# Fitting a nanobody to a VRR-NUC domain-containing protein

Nonpolar side chains gain from being buried, whereas charged ones pay for leaving water unless they find a partner. A site that mixes the two asks a binder to satisfy both at once. Here that site lies on a VRR-NUC domain-containing protein from Acidiphilium sp., where helices and strands bring tyrosines and valines close to several arginines. The binder is a 124-residue nanobody. All structures and effects described come from computational prediction of the interface, not from measurement.

Target sequence: MGAKSPGVTRPKGKPKRVARPAVAPEADVLAETMLALSRIGALVMRNNSGALRDAQGRLVRFGMKGSADIIACYQGRFVAVECKQQGKRPSPDQVRYAVAVRNAEGIYVVVRSKEDAEYLASYLVATRPSLL

Starting nanobody: QVQLVESGGGLVQTGDSLRLSCAASGRTFGLPYMGWFRQAPGKERELVAAINTVDGKTYYADFAKGRFTISRDNAKNMLYLRMSSLKPEDTAVYYCAASTDFSFSDDPEEYDYWGQGTQVTVSS

Predicted complex (target, then binder):
């Protein structure tokens, strides 16, 4: 059932979901999301970002800091999707990225499960530009 | 860049009904959940009701079940909260909110857009 304990703000969503074994890593949510988006015809790209030290100890950065795990184009819309574990909040870098995406009239959203990914796909179909 | 504007609050008596409205404008794309929260003086903001903006599934706080109804008019970009059998403890500022998170949450921190709120006062 969807509703959690009302009135007291505690970690969202977690306590009342169907019990599951330890959730597979974010990589599994990422894979499920890419599949769901591909099925509706979106152009889907896995987006990698991070930082590693090379053999000389120098910091080498990859991708845009805080950028989403998936970049997709659907019906001409830029869609950035962050895959997060239940209860995890966006980092400050992710918040800045989300703001930047929205200021550029793109879409930044969060998914946390296969069910969320399926909803995202349905959402994009239901709200695609041809409805206007 | 979403704007939410609530209306319909006011002073009513115990047992009365009241309908709150929330007009959503701007770029409303990417809002899988919308909802109503309330905050009484000295208390934390709490979920009243939320709705999935595609399939219409609804979520209610325990205190709202059976008395309040959330609904959405997609064509008008309006969110409503019909409140009936109002009690003095329902006195609060009521806020419209929207989330970009595809996971349902009752946590106000997970909602990205907020209205300015509308006061509901229920006298005994």
């Amino acid at each position: 059932m969807g509703a959690k304990s009302p009135g007291v703000t505690r970690p969202k969503g977690k306590p009342k979901r169907v019990a599951r074994p330890a959730v597979a890593p974010e990589a599994d949510v990422l894979a499920e999301t890419m599949l769901a988006l591909s099925r509706i015809g979106a152009l889907v790209m896995r987006n990698n970002s991070g930082a590693l030290r090379d053999a000389q100890g120098r910091l080498v950065r990859f991708g845009m800091k805080g950028s989403a795990d998936i970049i997709a184009c659907y019906q001409g819309r830029f869609v950035a999707v962050e895959c997060k574990q239940q209860g995890k909040r966006p980092s400050p870098d992710q918040v800045r990225y989300a703001v930047a995406v929205r200021n550029a009239e793109g879409i930044y959203v969060v998914v946390r499960s296969k069910e969320d990914a399926e909803y995202l796909a349905s959402y994009l179909v239901a709200t695609r530009p041809s409805l206007l | 860049q979403v704007q939410l504007v609530e209306s319909g609050g006011g002073l009513v008596q115990t047992g009365d009904s009241l309908r709150l409205s929330c007009a959503a404008s701007g770029r409303t794309f990417g809002l899988p959940y919308m909802g109503w929260f309330r905050q009484a003086p000295g208390k934390e903001r709490e979920l009243v009701a939320a709705i999935n903006t595609v399939d219409g599934k609804t979520y209610y706080a325990d205190f709202a079940k059976g008395r309040f109804t959330i609904s959405r008019d997609n064509a008008k970009n309006m969110l409503y909260l019909r409140m009936s059998s109002l009690k003095p403890e329902d006195t609060a500022v009521y806020y419209c909110a929207a989330s970009t998170d595809f996971s349902f949450s009752d946590d106000p921190e997970e909602y990205d857009y907020w209205g300015q709120g509308t006061q509901v006062t229920v006298s005994s």

Numbering is sequential along each chain rather than following an antibody scheme. At the start, the nanobody's CDR1 and CDR2 loops gather around target Tyr119 and Tyr123. CDR3 pairs its backbone with target Val110 and presents acidic side chains to target Lys12, Arg89 and Arg112.

## Trial 1: P32F and E110R

Together, P32F in CDR1 and E110R in CDR3 are predicted to weaken binding greatly. Binder Pro32 packs against target Tyr119 and hydrogen-bonds to it through the backbone, while binder Glu110 forms salt bridges with target Arg89 and Arg112. The variant has no reliable pose. An arginine among arginines may be repelled, but the loss of proline could matter as much.

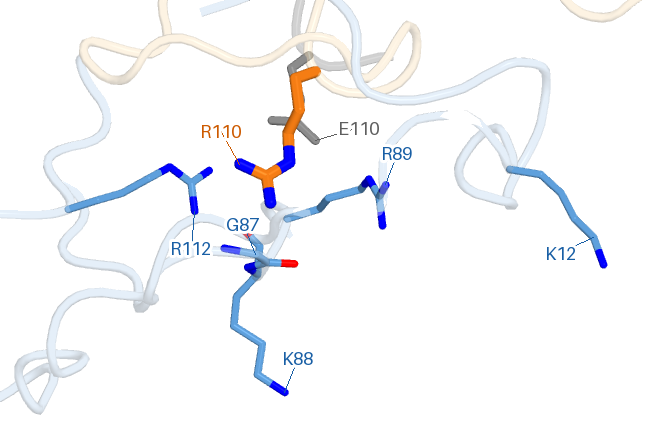
E110R near target Lys12, Arg89 and Arg112, with the old side chain gray, the new one orange and target residues blue. Each close-up shows one of several predicted models, with close polar atoms joined by dashes; the discussion ignores those that don't recur across predictions.

## Trial 2: Y113E

With Y113E in CDR3, predicted affinity falls far below that of the starting design. Binder Tyr113 only grazes target Arg102, and the glutamate variant cannot be placed with confidence. So marginal a contact does not explain the result.

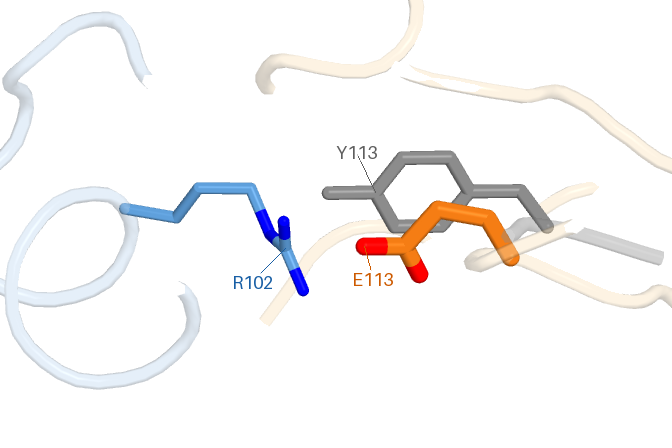
Y113E beside target Arg102.

## Trial 3: V54P and F104M

The pairing of V54P in CDR2 with F104M in CDR3 is predicted to be strongly deleterious. Binder Val54 rests on target Tyr119 and Tyr123, and binder Phe104 on target Lys4. No dependable arrangement emerges afterward. Proline may bend CDR2 away from the tyrosines, though neither substitution is tested alone.

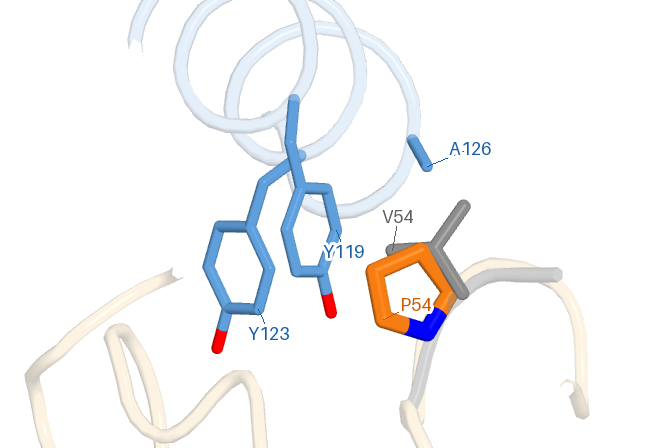
V54P with target Tyr119, Tyr123 and Ala126, the variant laid onto the earlier design's pose.

## Trial 4: P32F, S103K and P108R

Combining P32F with the CDR3 substitutions S103K and P108R is predicted to destabilize the complex severely, and leaves the pose uncertain. Binder Ser103 lies against target Arg112, an unpromising neighbor for lysine. Binder Pro108 has no lasting target contact but may shape its loop, and Pro32 is again removed from beside target Tyr119. Any of these could contribute.

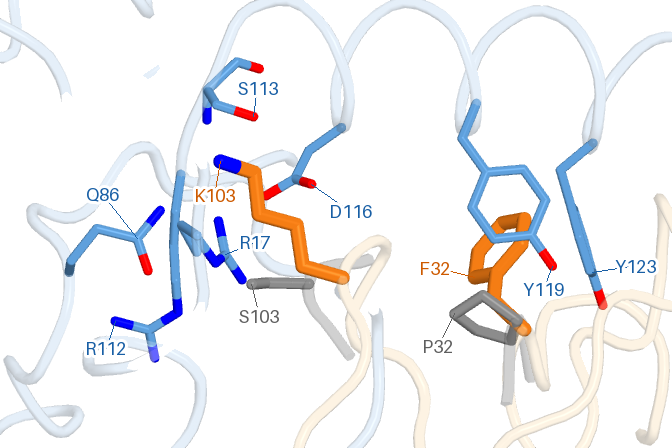
S103K and P32F with target Arg112, Asp116, Tyr119 and Tyr123, the variant laid onto the earlier design's pose.

## Trial 5: F29N, P32Y and T100D

A variant carrying F29N and P32Y in CDR1 and T100D in CDR3 is predicted to bind far more weakly. Binder Phe29 covers a largely nonpolar patch that includes target Ile107, Tyr123 and Leu124. Binder Thr100 hydrogen-bonds to target Arg102, touches Val109 and pairs with the backbone of Val110. Asparagine and aspartate plausibly suit these nonpolar neighbors poorly, but Pro32 is also gone, and no trustworthy pose is available to settle the cause.

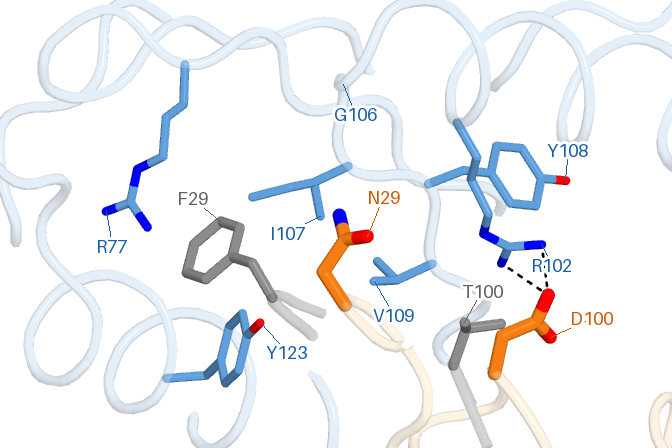
T100D and F29N among target Arg102, Ile107, Val109 and Tyr123.

## Trial 6: T53I and T100P

Predicted affinity drops steeply with T53I in CDR2 and T100P in CDR3, and the binder's placement becomes unclear. Binder Thr53 merely brushes target Tyr119 and Tyr123. Position 100 is the likelier cause, since proline lacks an amide hydrogen and restricts the backbone just where it pairs with target Val110. The starting design remains the best design so far.

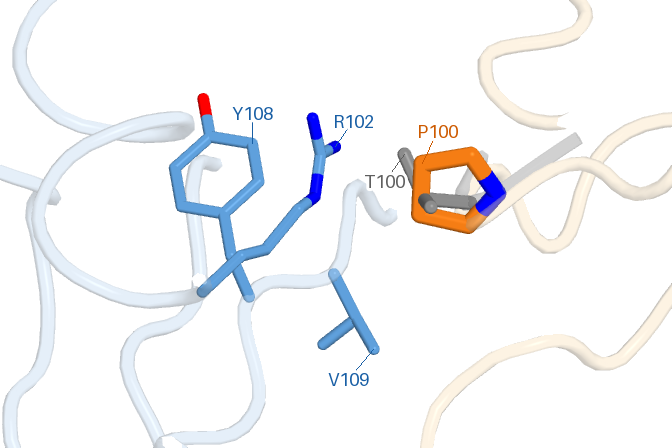
T100P beside target Arg102, Tyr108 and Val109.

## Trial 7: E110Y

The substitution E110Y is predicted to stabilize the complex. The binder gives up the glutamate's salt bridges with target Arg89 and Arg112. In exchange, its tyrosine packs against Arg112 and hydrogen-bonds to target Gln86 and the backbone of Gly87. The pose shifts, with binder Ser103 gaining a hydrogen bond to Gln86 and binder Asp107 losing its salt bridge to Arg89.

A ring that lies against arginine while offering a hydroxyl may be worth more here than charge pairs competing with water. E110Y is carried forward.

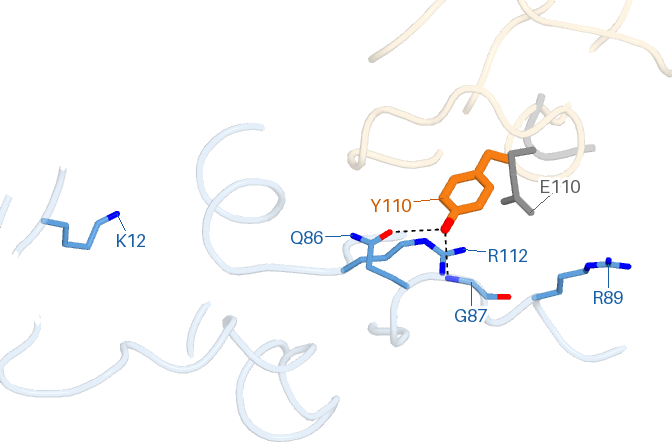
E110Y among target Gln86, Gly87, Arg89 and Arg112.

## Trial 8: D101P and Y113R

Introducing D101P and Y113R in CDR3 is predicted to be highly deleterious relative to the best design so far. Binder Asp101 packs on target Val110 and forms a salt bridge with Arg112. Proline removes that charge and may distort the neighboring backbone pairing, while arginine at binder position 113 could be repelled by target Arg102. With no credible pose, these possibilities cannot be separated.

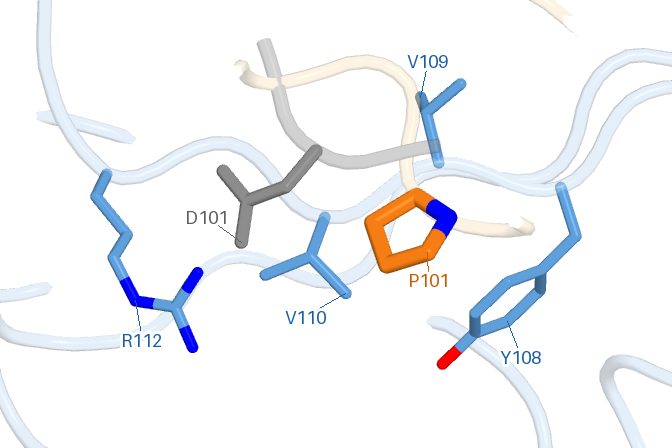
D101P beside target Val109, Val110 and Arg112.

## Trial 9: F29V and F102S

With F29V and F102S, the nanobody is predicted to bind much more weakly and finds no convincing pose. Binder Phe102, in CDR3, sits in a mostly nonpolar pocket formed by target Val109, Val111, Asp116, Tyr119, Leu120 and Tyr123. Serine would probably leave that space unfilled. Valine also reduces what binder position 29 offers to the patch around target Ile107, so both may contribute.

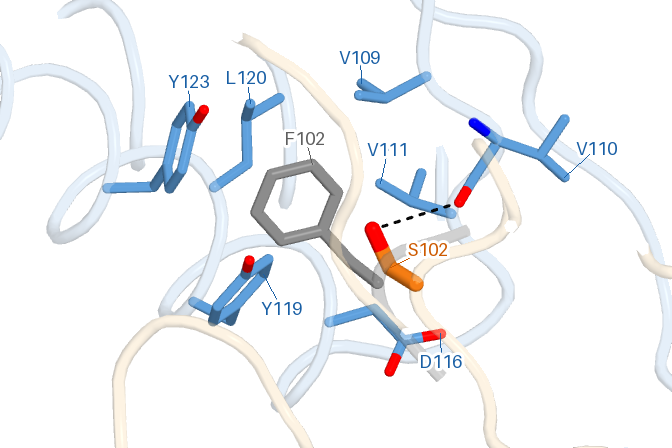
F102S among target Val109, Val111, Tyr119, Leu120 and Tyr123.

## Trial 10: G56E, F102M and Y113E

Predicted affinity rises when G56E in CDR2 is combined with F102M and Y113E. Binder Met102 retains the phenylalanine's pocket contacts and backbone pairing with target Val110, perhaps because its flexible chain adapts to the space. Binder Glu113 forms a salt bridge with target Arg102, while position 56 remains without a steady contact.

Elsewhere, binder Pro32 gains packing on target Tyr123, Val54 on Ala126 and Thr100 on Arg102. Binder Gln1, Arg27 and Phe29 lose contacts with target Asn103, Glu105 and Arg77, respectively. No single substitution can be credited, and the contrast with trial 2 suggests that the effect of Y113E depends on the surrounding sequence. All three are carried forward.

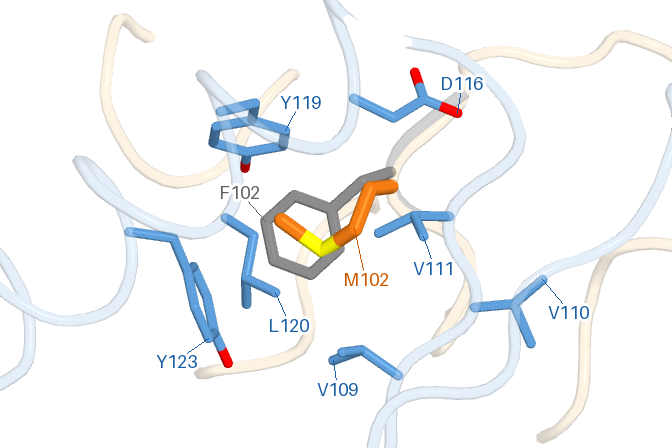
F102M among target Val109, Val111, Tyr119, Leu120 and Tyr123.

## Trial 11: T100Y and D112N

The CDR3 pair T100Y and D112N is predicted to tighten binding. Binder Tyr100 keeps the threonine's backbone pairing and its packing on target Arg102 and Tyr108, and extends that packing to Ala98, Val109 and Val110. Binder Leu31 also comes to rest on Arg102. Binder Asp112 was only just in reach of that arginine, and the asparagine has no persistent contact.

The ring's broader coverage is the likely source of the gain, although it is not isolated. Both substitutions enter the best design so far.

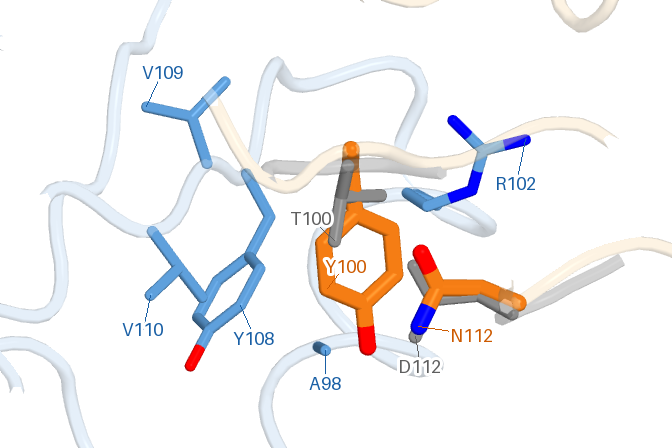
T100Y and D112N with target Ala98, Arg102, Tyr108, Val109 and Val110.

## Trial 12: M102L

On its own, M102L is predicted to destabilize the complex greatly. The binder's leucine keeps the backbone pairing but loses methionine's packing on target Val110, Val111 and Tyr123. The pose moves and binder Pro32 loses its contacts with target Tyr119 and Tyr123, despite new hydrogen bonds from binder Arg27 and Ser103.

Nonpolar character alone is evidently insufficient. The shorter, branched leucine seems unable to span a pocket that both methionine and phenylalanine fill, so methionine stays.

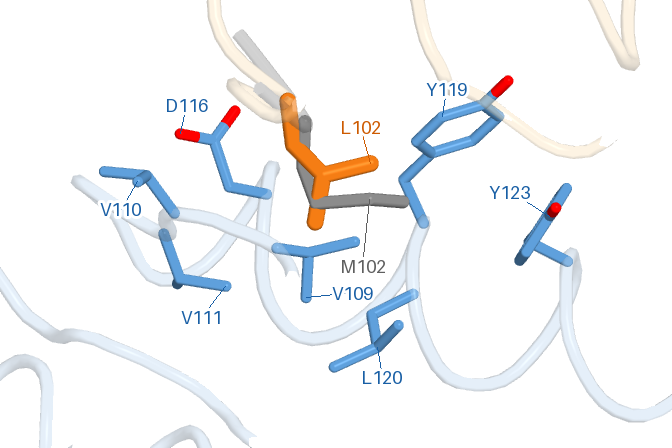
M102L among target Val109, Val111, Tyr119, Leu120 and Tyr123.

## Trial 13: D101K

The charge reversal D101K is predicted to weaken binding sharply. The binder aspartate's salt bridge with target Arg112 gives way to a close approach of like charges. In the shifted pose, binder Tyr100 loses target Ala98 and Tyr108, and binder Leu31 loses Arg102. Although aspartate sits near the similarly charged target Asp116, its pairing with Arg112 appears to matter more, and it is retained.

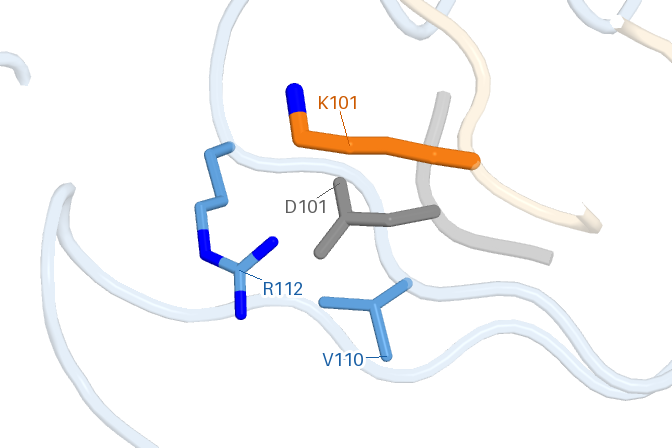
D101K beside target Val110 and Arg112.

## Trial 14: T28D

In CDR1, T28D is predicted to be roughly neutral. Binder Thr28 scarcely reaches target Arg102, whereas aspartate forms a salt bridge with it. The new pair may only repay the cost of shedding water, especially as binder Glu113 already offers that arginine a partner. The substitution is not kept.

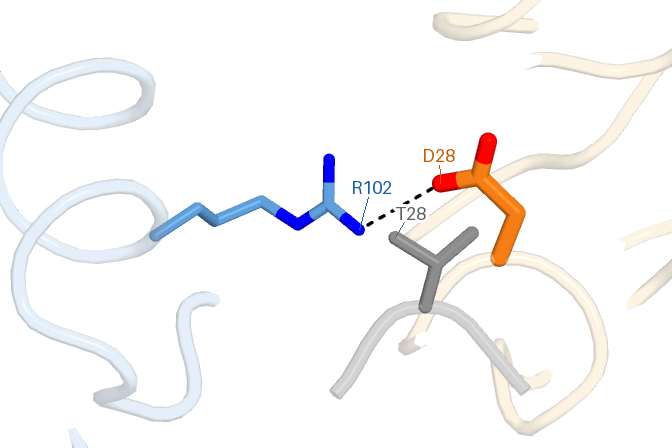
T28D beside target Arg102.

## Trial 15: P32L and M102W

Making P32L and M102W together lowers predicted affinity by a wide margin. Binder Leu32 keeps none of the proline's contacts. Binder Trp102 still touches much of the pocket but loses target Tyr123 and the backbone pairing with Val110. The pose changes, with binder Gly30 switching its hydrogen bond from target Tyr123 to Tyr119 and binder Tyr33 leaving Tyr119. An oversized ring, a loosened CDR1 or both could be responsible, and neither substitution is kept.

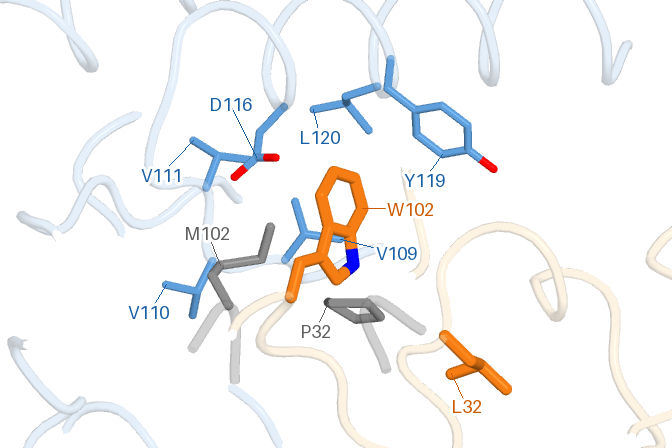
M102W and P32L with target Val109, Val110, Val111, Tyr119 and Leu120, the old binder laid onto the new pose.

## What the target asks of a binder

The best design overall comes from trial 11 and carries G56E, T100Y, F102M, E110Y, D112N and Y113E. It is predicted to bind far more tightly than the starting nanobody, with a confidently modelled interface.

Final nanobody: QVQLVESGGGLVQTGDSLRLSCAASGRTFGLPYMGWFRQAPGKERELVAAINTVDEKTYYADFAKGRFTISRDNAKNMLYLRMSSLKPEDTAVYYCAASYDMSFSDDPEYYNEWGQGTQVTVSS

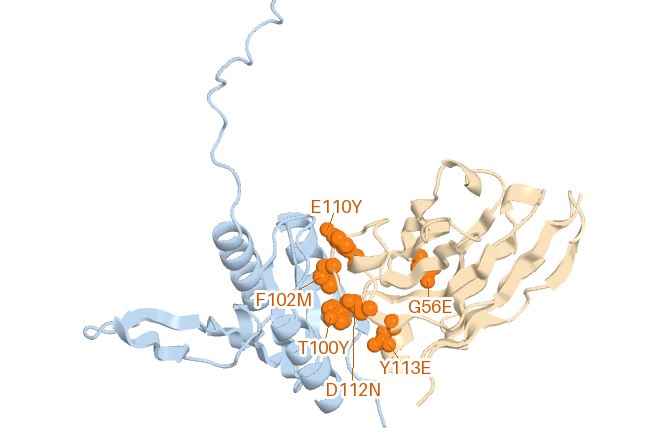
The final complex, with the target pale blue, the binder pale orange and side chains that differ from the start as orange spheres.

The predictions favor a CDR3 whose positions 100 and 102 pair with the backbone of target Val110. Binder position 100 suits a broad ring such as tyrosine, 101 an acid facing target Arg112, and 102 a nonpolar side chain, methionine or phenylalanine, that reaches both target Val111 and Tyr123. At binder position 110, tyrosine is favored over glutamate, packing on target Arg112 and hydrogen-bonding to Gln86 and Gly87. Binder Glu113 can pair with target Arg102, though its benefit is not established separately.

Around target Tyr119 and Tyr123, the predictions favor keeping binder Gly30, Pro32, Tyr33, Asn52 and Val54. Every variant lacking Pro32 is predicted to bind much more weakly, although each carries other changes too. The clearest things to avoid are leucine at binder position 102 and lysine at 101. Combined substitutions also caution against proline in the paired CDR3 stretch, serine or tryptophan in the pocket, and positive charges near the target's arginines. An added salt bridge is not, by itself, enough to raise predicted affinity.